Q: The target is the DNA polymerase beta domain protein region from Roseiflexus.

Target sequence: MKWPDAQTVERALREWAQALAEQHSSVVRVGYIGSYARGDWGVGSDVDVVLIIAQSDLPFEQRAAAWDTTSLPVPVDLLVYTLDEWQNLPRDSRFAQVVEREARWVWER

Starting binder: MEDELKRRFLALLDEEKRAYRNDPDARYILEKAERKASRQPSAESLKRAGEVYLESALAEIAPGEAAEMIERLLAWLRSN

Folding the sequences together gives this model.
Amino acid sequence: MKWPDAQTVERALREWAQALAEQHSSVVRVGYIGSYARGDWGVGSDVDVVLIIAQSDLPFEQRAAAWDTTSLPVPVDLLVYTLDEWQNLPRDSRFAQVVEREARWVWER
Amino acid sequence: MEDELKRRFLALLDEEKRAYRNDPDARYILEKAERKASRQPSAESLKRAGEVYLESALAEIAPGEAAEMIERLLAWLRSN
């Protein structure tokens, strides 16, 4: 059984992000982290997507469900940050360190 | 019955996502746990996948409130 490779996933993400930004003026930036970004993905890997939007009326835990990721070729873990939250991300958090080390940005307004 | 276990675990994850919305490490872990649990066809596979993922997450996170939250989720899975 073949699982989508990093090139396939990144191409799909670029296309998804472009379409998303055309539909939603709030989209600021799209990137991914995790095994696909590191290159150590395997069969069953999901892609960890970071979506930055200008603002949101939803609390963090409700945001991911509002975005349709079904066109992507692997399961998606979607993290949706507002620009303000992103700019104020605690620099000493493990998450911030992971992003700094390995994030790949595929779309930016 | 098995749908009941999955529904209860997903509801617990949702509750923790609300409680930890301002902790970026907890946010990442909980979103990933929700996705992995949502994909499971049975209670048995949900417990196995949840325990594997949460044990891995616990090993990589510093001691603190988020680690304690992960430990509570593990205890819940093991008890149910």
């Amino acid at each position: 059984m073949k699982w989508p490779d990093a090139q396939t996933v990144e191409r799909a993400l670029r296309e998804w992000a472009q379409a998303l930004a055309e539909q939603h003026s709030s989209v600021v930036r799209v990137g991914y982290i995790g095994s696909y970004a590191r290159g150590d993905w395997g069969v069953g890997s999901d892609v960890d997507v970071v979506l930055i939007i200008a603002q949101s009326d939803l609390p963090f835990e409700q945001r991911a469900a509002a975005w349709d990721t079904t066109s992507l070729p692997v399961p998606v873990d979607l993290l949706v940050y507002t620009l303000d939250e992103w700019q104020n991300l605690p620099r000493d958090s493990r998450f911030a360190q992971v992003v700094e080390r390995e994030a790949r940005w595929v779309w930016e307004r | 019955m098995e749908d009941e276990l999955k529904r209860r675990f997903l509801a617990l994850l949702d509750e923790e996502k609300r409680a930890y919305r301002n902790d970026p490490d907890a946010r990442y872990i909980l979103e990933k746990a929700e996705r992995k649990a949502s994909r499971q066809p049975s209670a048995e596979s949900l417990k196995r996948a949840g325990e594997v993922y949460l044990e891995s997450a616990l090993a990589e996170i510093a001691p603190g409130e988020a680690a304690e939250m992960i430990e509570r989720l593990l205890a819940w899975l093991r008890s149910n």

A: All structures and binding outcomes here are predicted, not measured.

Q: With the starting binder as the reference, what does K32V do?

A: Predicted binding is about level, so the reference stays. K32, in the binder's second helix, forms salt bridges with the target's D46, D48 and D77. Valine only grazes D48 and D77, and binder R21 loses contact with target P59. Those salt bridges appear dispensable here.

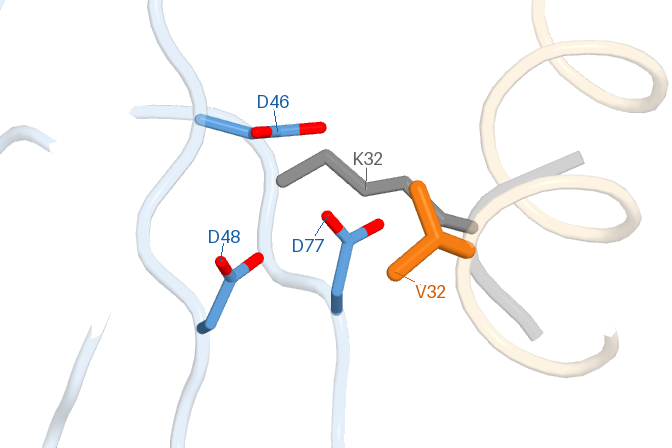
K32V beside target D46, D48 and D77, with the old side chain gray, the new one orange and target residues blue. In every panel, a dashed line is a polar contact in that particular model; the discussion ignores those that don't recur across predictions.

Q: What about K17M, in the first helix?

A: This mutant comes out behind in the prediction and is dropped. K17 lies against target E61, whereas the mutant cannot be placed reliably on the target. Methionine may be a poor neighbour for that acidic side chain.

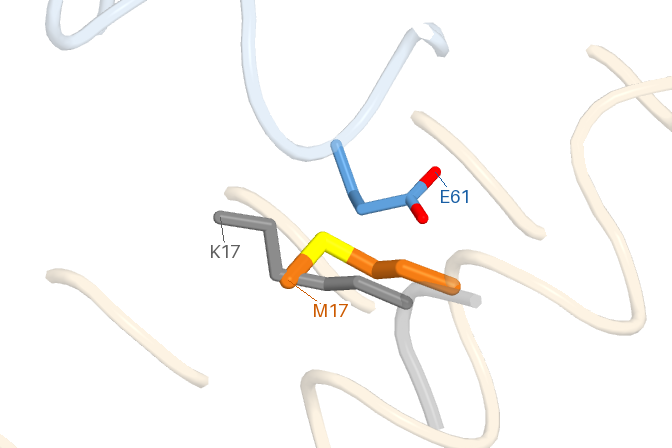
K17M with target E61.

Q: How does A62P fare?

A: It is predicted to strengthen binding and becomes the reference. Neither alanine nor proline at this loop position keeps a steady hold on the target, so contacts don't explain the gain. Proline restricts the backbone and might stiffen the loop after the third helix.

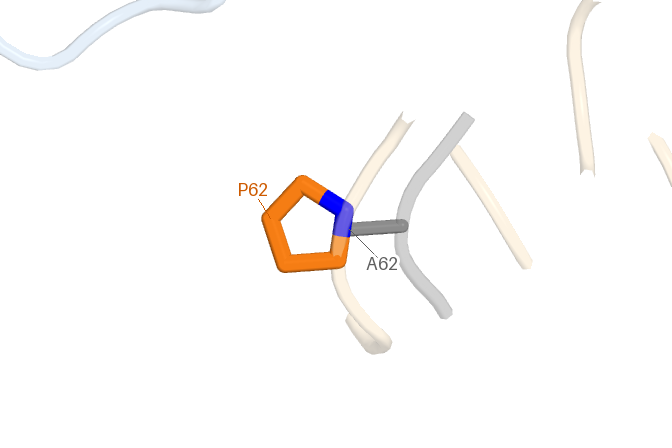
A62P, with no target residue near enough to draw.

Q: And R39F, in the second helix?

A: The modelled interaction gets much weaker, and arginine stays. In the reference, R39 forms a salt bridge with target D46 and a hydrogen bond to the backbone of G44. The mutant has no dependable bound position, perhaps because a rigid, bulky ring fits badly beside this polar loop.

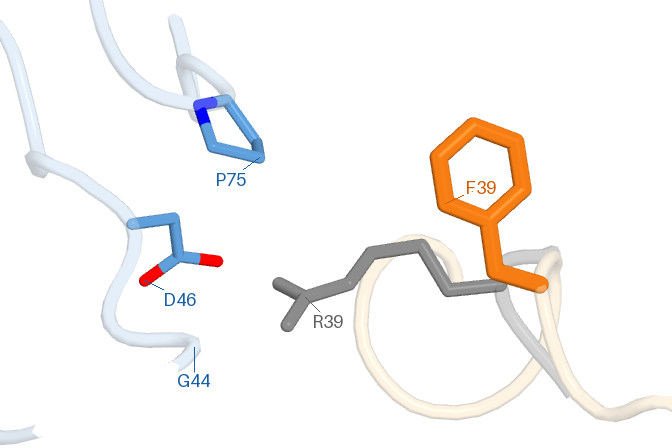
R39F laid onto the earlier design's pose, with target G44, D46 and P75.

Q: What happens with R21M?

A: It comes out far behind in the prediction and is discarded. R21, in the loop between the first two helices, rests against target P59 and pairs with E61. Methionine is long but uncharged, and the model finds no convincing placement for the mutant, suggesting that the salt bridge matters.

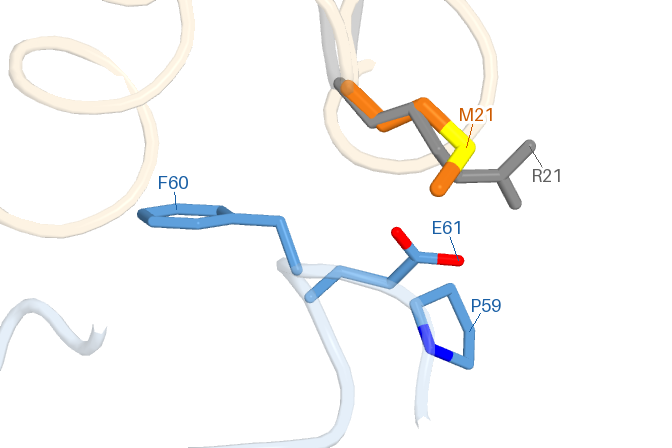
R21M laid onto the earlier design's pose, with target P59, F60 and E61.

Q: What does E60K do in the binder's third helix?

A: It is predicted to weaken binding greatly, so glutamate is kept. Binder E60 forms a salt bridge with target R94. Lysine would bring like charges together, which probably explains why the mutant's position on the target becomes uncertain.

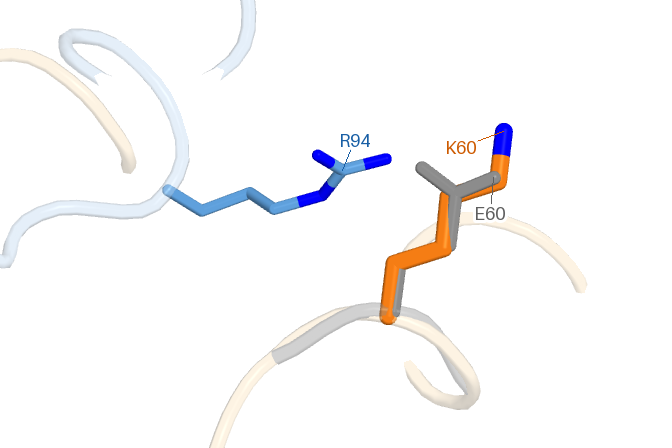
E60K laid onto the earlier design's pose, with target R94.

Q: How about R21Y?

A: Predicted binding is much weaker, and the reference stands. Tyrosine could in principle cover target P59 as arginine does, but cannot form the salt bridge with E61, and no trustworthy arrangement emerges. Together with methionine, this points to a need for positive charge.

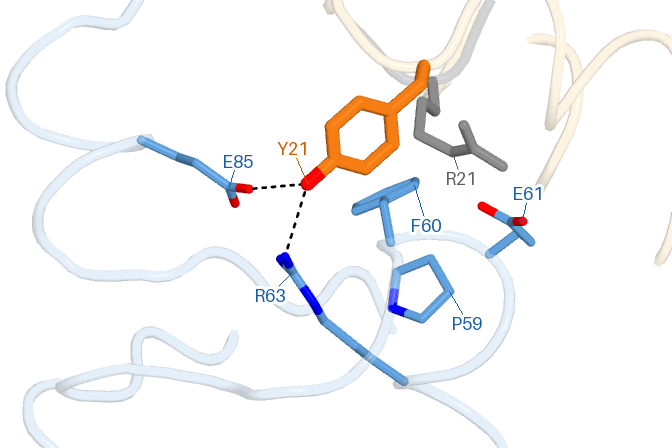
R21Y with target P59, F60, E61, R63 and E85.

Q: What is the effect of R35G, in the second helix?

A: The mutant comes out ahead in the prediction and is the new reference, now carrying A62P and R35G. R35 lies against target V76 and D77 and hydrogen bonds to the V76 backbone, while glycine just brushes D77. Elsewhere, binder R27 gains a hydrogen bond to target Y81, binder R39 settles against D46, and binder E31 leaves target F60. Removing a long side chain may let its neighbours fit better.

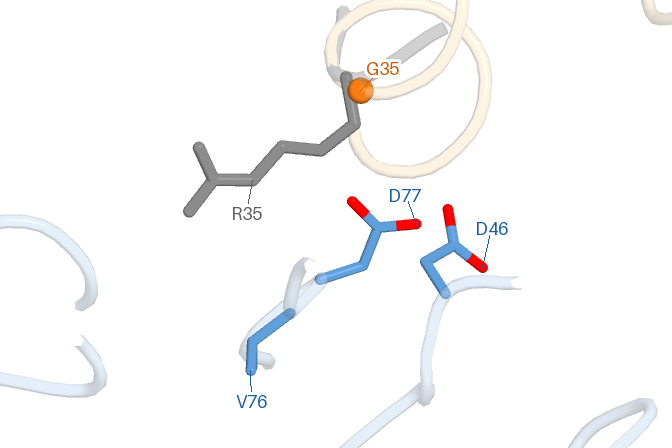
R35G with target D46, V76 and D77.

Q: And E31V, one helical turn earlier?

A: The modelled interaction gets stronger, so this mutation joins the reference. E31 touches target L79. Valine reaches both L79 and D77, and binder R39 gains a hydrogen bond to the V76 backbone. A small hydrophobic group plausibly suits the leucine better, and it removes a negative charge near D77.

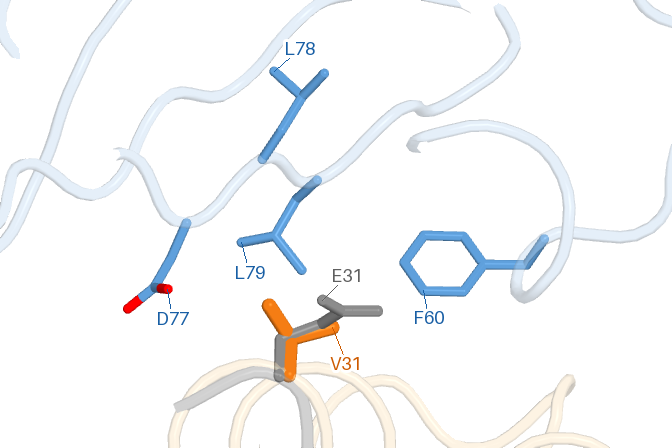
E31V with target F60, D77, L78 and L79.

Q: What if G35R puts the arginine back?

A: That is predicted to weaken binding, and glycine stays. Where glycine hardly meets target D77, arginine forms a salt bridge with it and a hydrogen bond to the V76 backbone. Binder R39 loses those very interactions, bonding to the backbone of target G44 instead. The arginines seem to compete for one site.

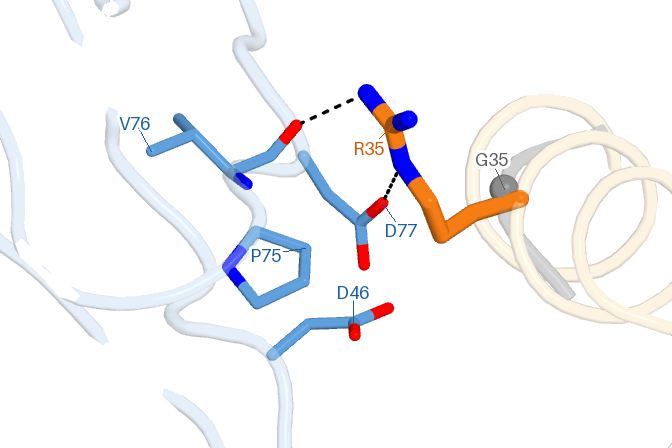
G35R with target D46, P75, V76 and D77.

Q: How does Y28R, in the second helix, compare?

A: It comes out behind in the prediction and is set aside. Y28 nestles among target I33, D48, L79 and F95 and hydrogen bonds to D48. Arginine keeps L79 and F95 and reaches V98, but gives up I33 and D48, while binder E60 loses its salt bridge to target R94. This largely hydrophobic patch seems to prefer a ring with a polar tip.

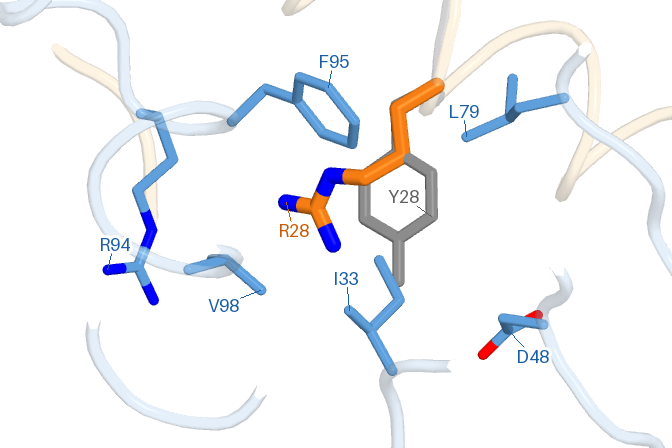
Y28R with target I33, D48, L79, R94, F95 and V98.

Q: What about D3E?

A: The prediction is essentially unchanged, as is the reference. Neither residue makes lasting contact with the target from the start of the first helix, and the charge is conserved.

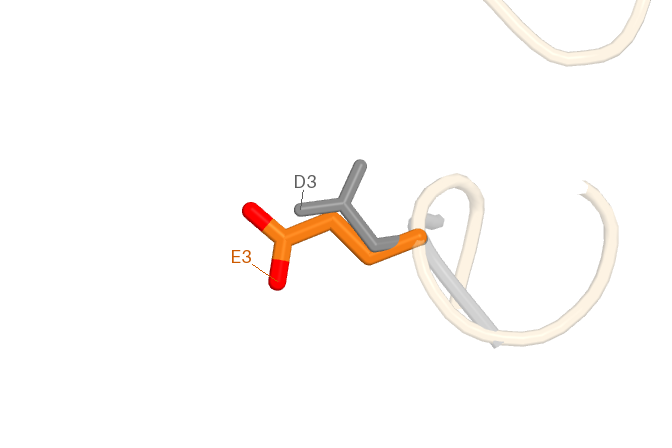
D3E, with no target residue within drawing range.

Q: And D14Q, further along that helix?

A: Modelled binding holds about steady, and the mutation is not adopted. D14 has no stable target contact, while glutamine hydrogen bonds to the backbone of target E61. An exposed bond like this may offer little over bonding to water.

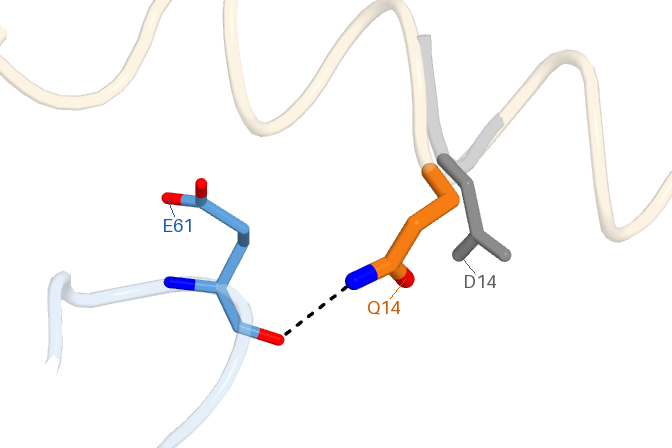
D14Q with target E61.

Q: What does K36M do in the second helix?

A: It roughly ties with the reference in the prediction, so lysine remains. K36 only skims target D46, and methionine makes no persistent contact. The backbone of binder E60 gains a hydrogen bond to target R94, while binder R39 loses its bond to the V76 backbone, changes that may offset each other.

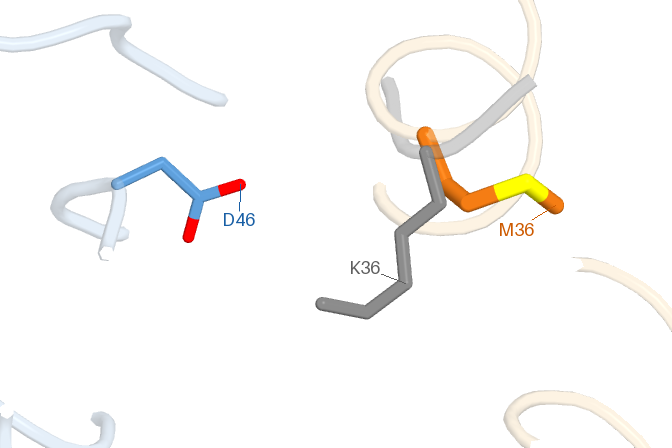
K36M with target D46.

Q: How does K17H fare?

A: Predicted binding hardly shifts, and the reference is retained. Histidine keeps lysine's contact with target E61 and adds target F60. Binder K36 gains a salt bridge to D46, and binder R18 loses touch with E61. Since histidine is mostly neutral, the contrast with methionine suggests that polarity counts here more than a full charge.

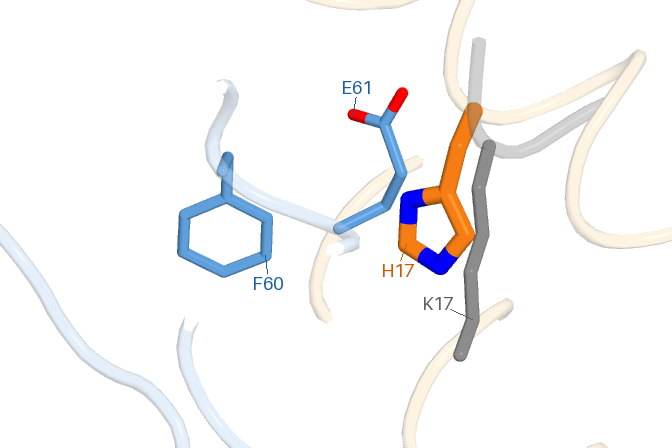
K17H with target F60 and E61.

Q: What happens with R39V?

A: There is little difference in the prediction, so the reference stays. R39 now forms salt bridges with target D46 and D77, touches P75 and bonds to the V76 backbone. Valine keeps only a glancing contact with P75. The earlier trouble with phenylalanine may therefore reflect bulk more than lost charge, though that mutant predates R35G and E31V.

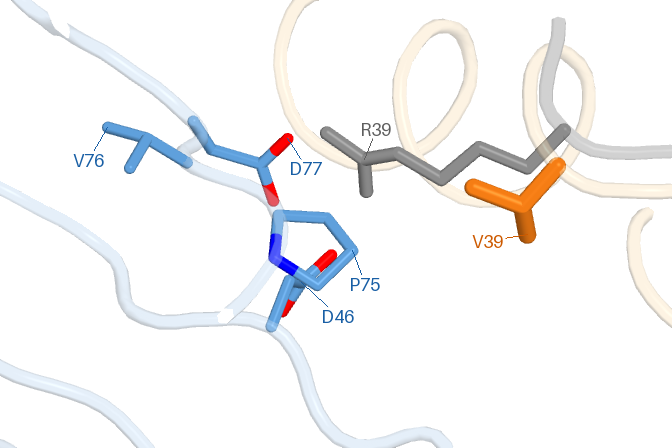
R39V with target D46, P75, V76 and D77.

Q: Which design is best overall?

A: The one combining A62P, R35G and E31V. It comes out far ahead of the starting binder in the prediction, with a confidently modelled interface.

Final binder: MEDELKRRFLALLDEEKRAYRNDPDARYILVKAEGKASRQPSAESLKRAGEVYLESALAEIPPGEAAEMIERLLAWLRSN

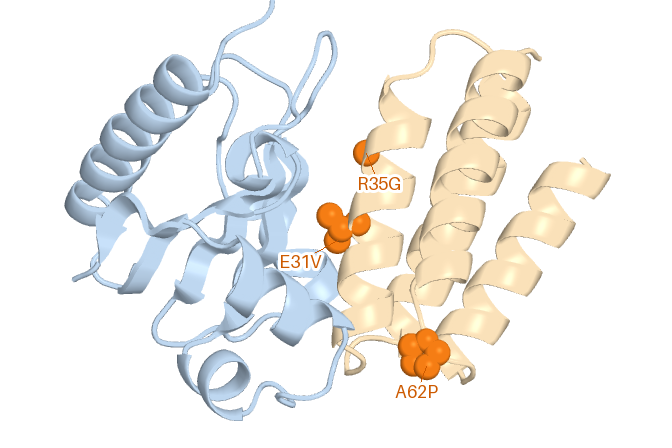
The final complex, with the target pale blue, the binder pale orange and the side chains that differ from the start as orange spheres.

Q: What does this target want from a binder?

A: The predictions favor a second helix that lays Y28 among target I33, L79 and F95, with its hydroxyl reaching D48, and a small hydrophobic V31 against L79. Also in that helix, P24 meets target L89, P90 and F95, D25 bonds to the backbone of R94 and F95, and R27 engages F60, Y81 and E85, though these three binder positions are untested.

On the flanks, they favor complementary charges: binder R21 for target E61, and binder E60 for target R94. Binder position 17 does best with a polar residue such as lysine or histidine, 35 with glycine, and 62, away from the interface, with proline. The salt bridges from binder K32 and R39 to the target's aspartates look individually optional, since valine is tolerated at either position.

The predictions disfavor methionine at binder position 17, uncharged replacements at 21, arginine at 28, phenylalanine at 39, a positive charge at 60, and an arginine at 35 that competes with R39.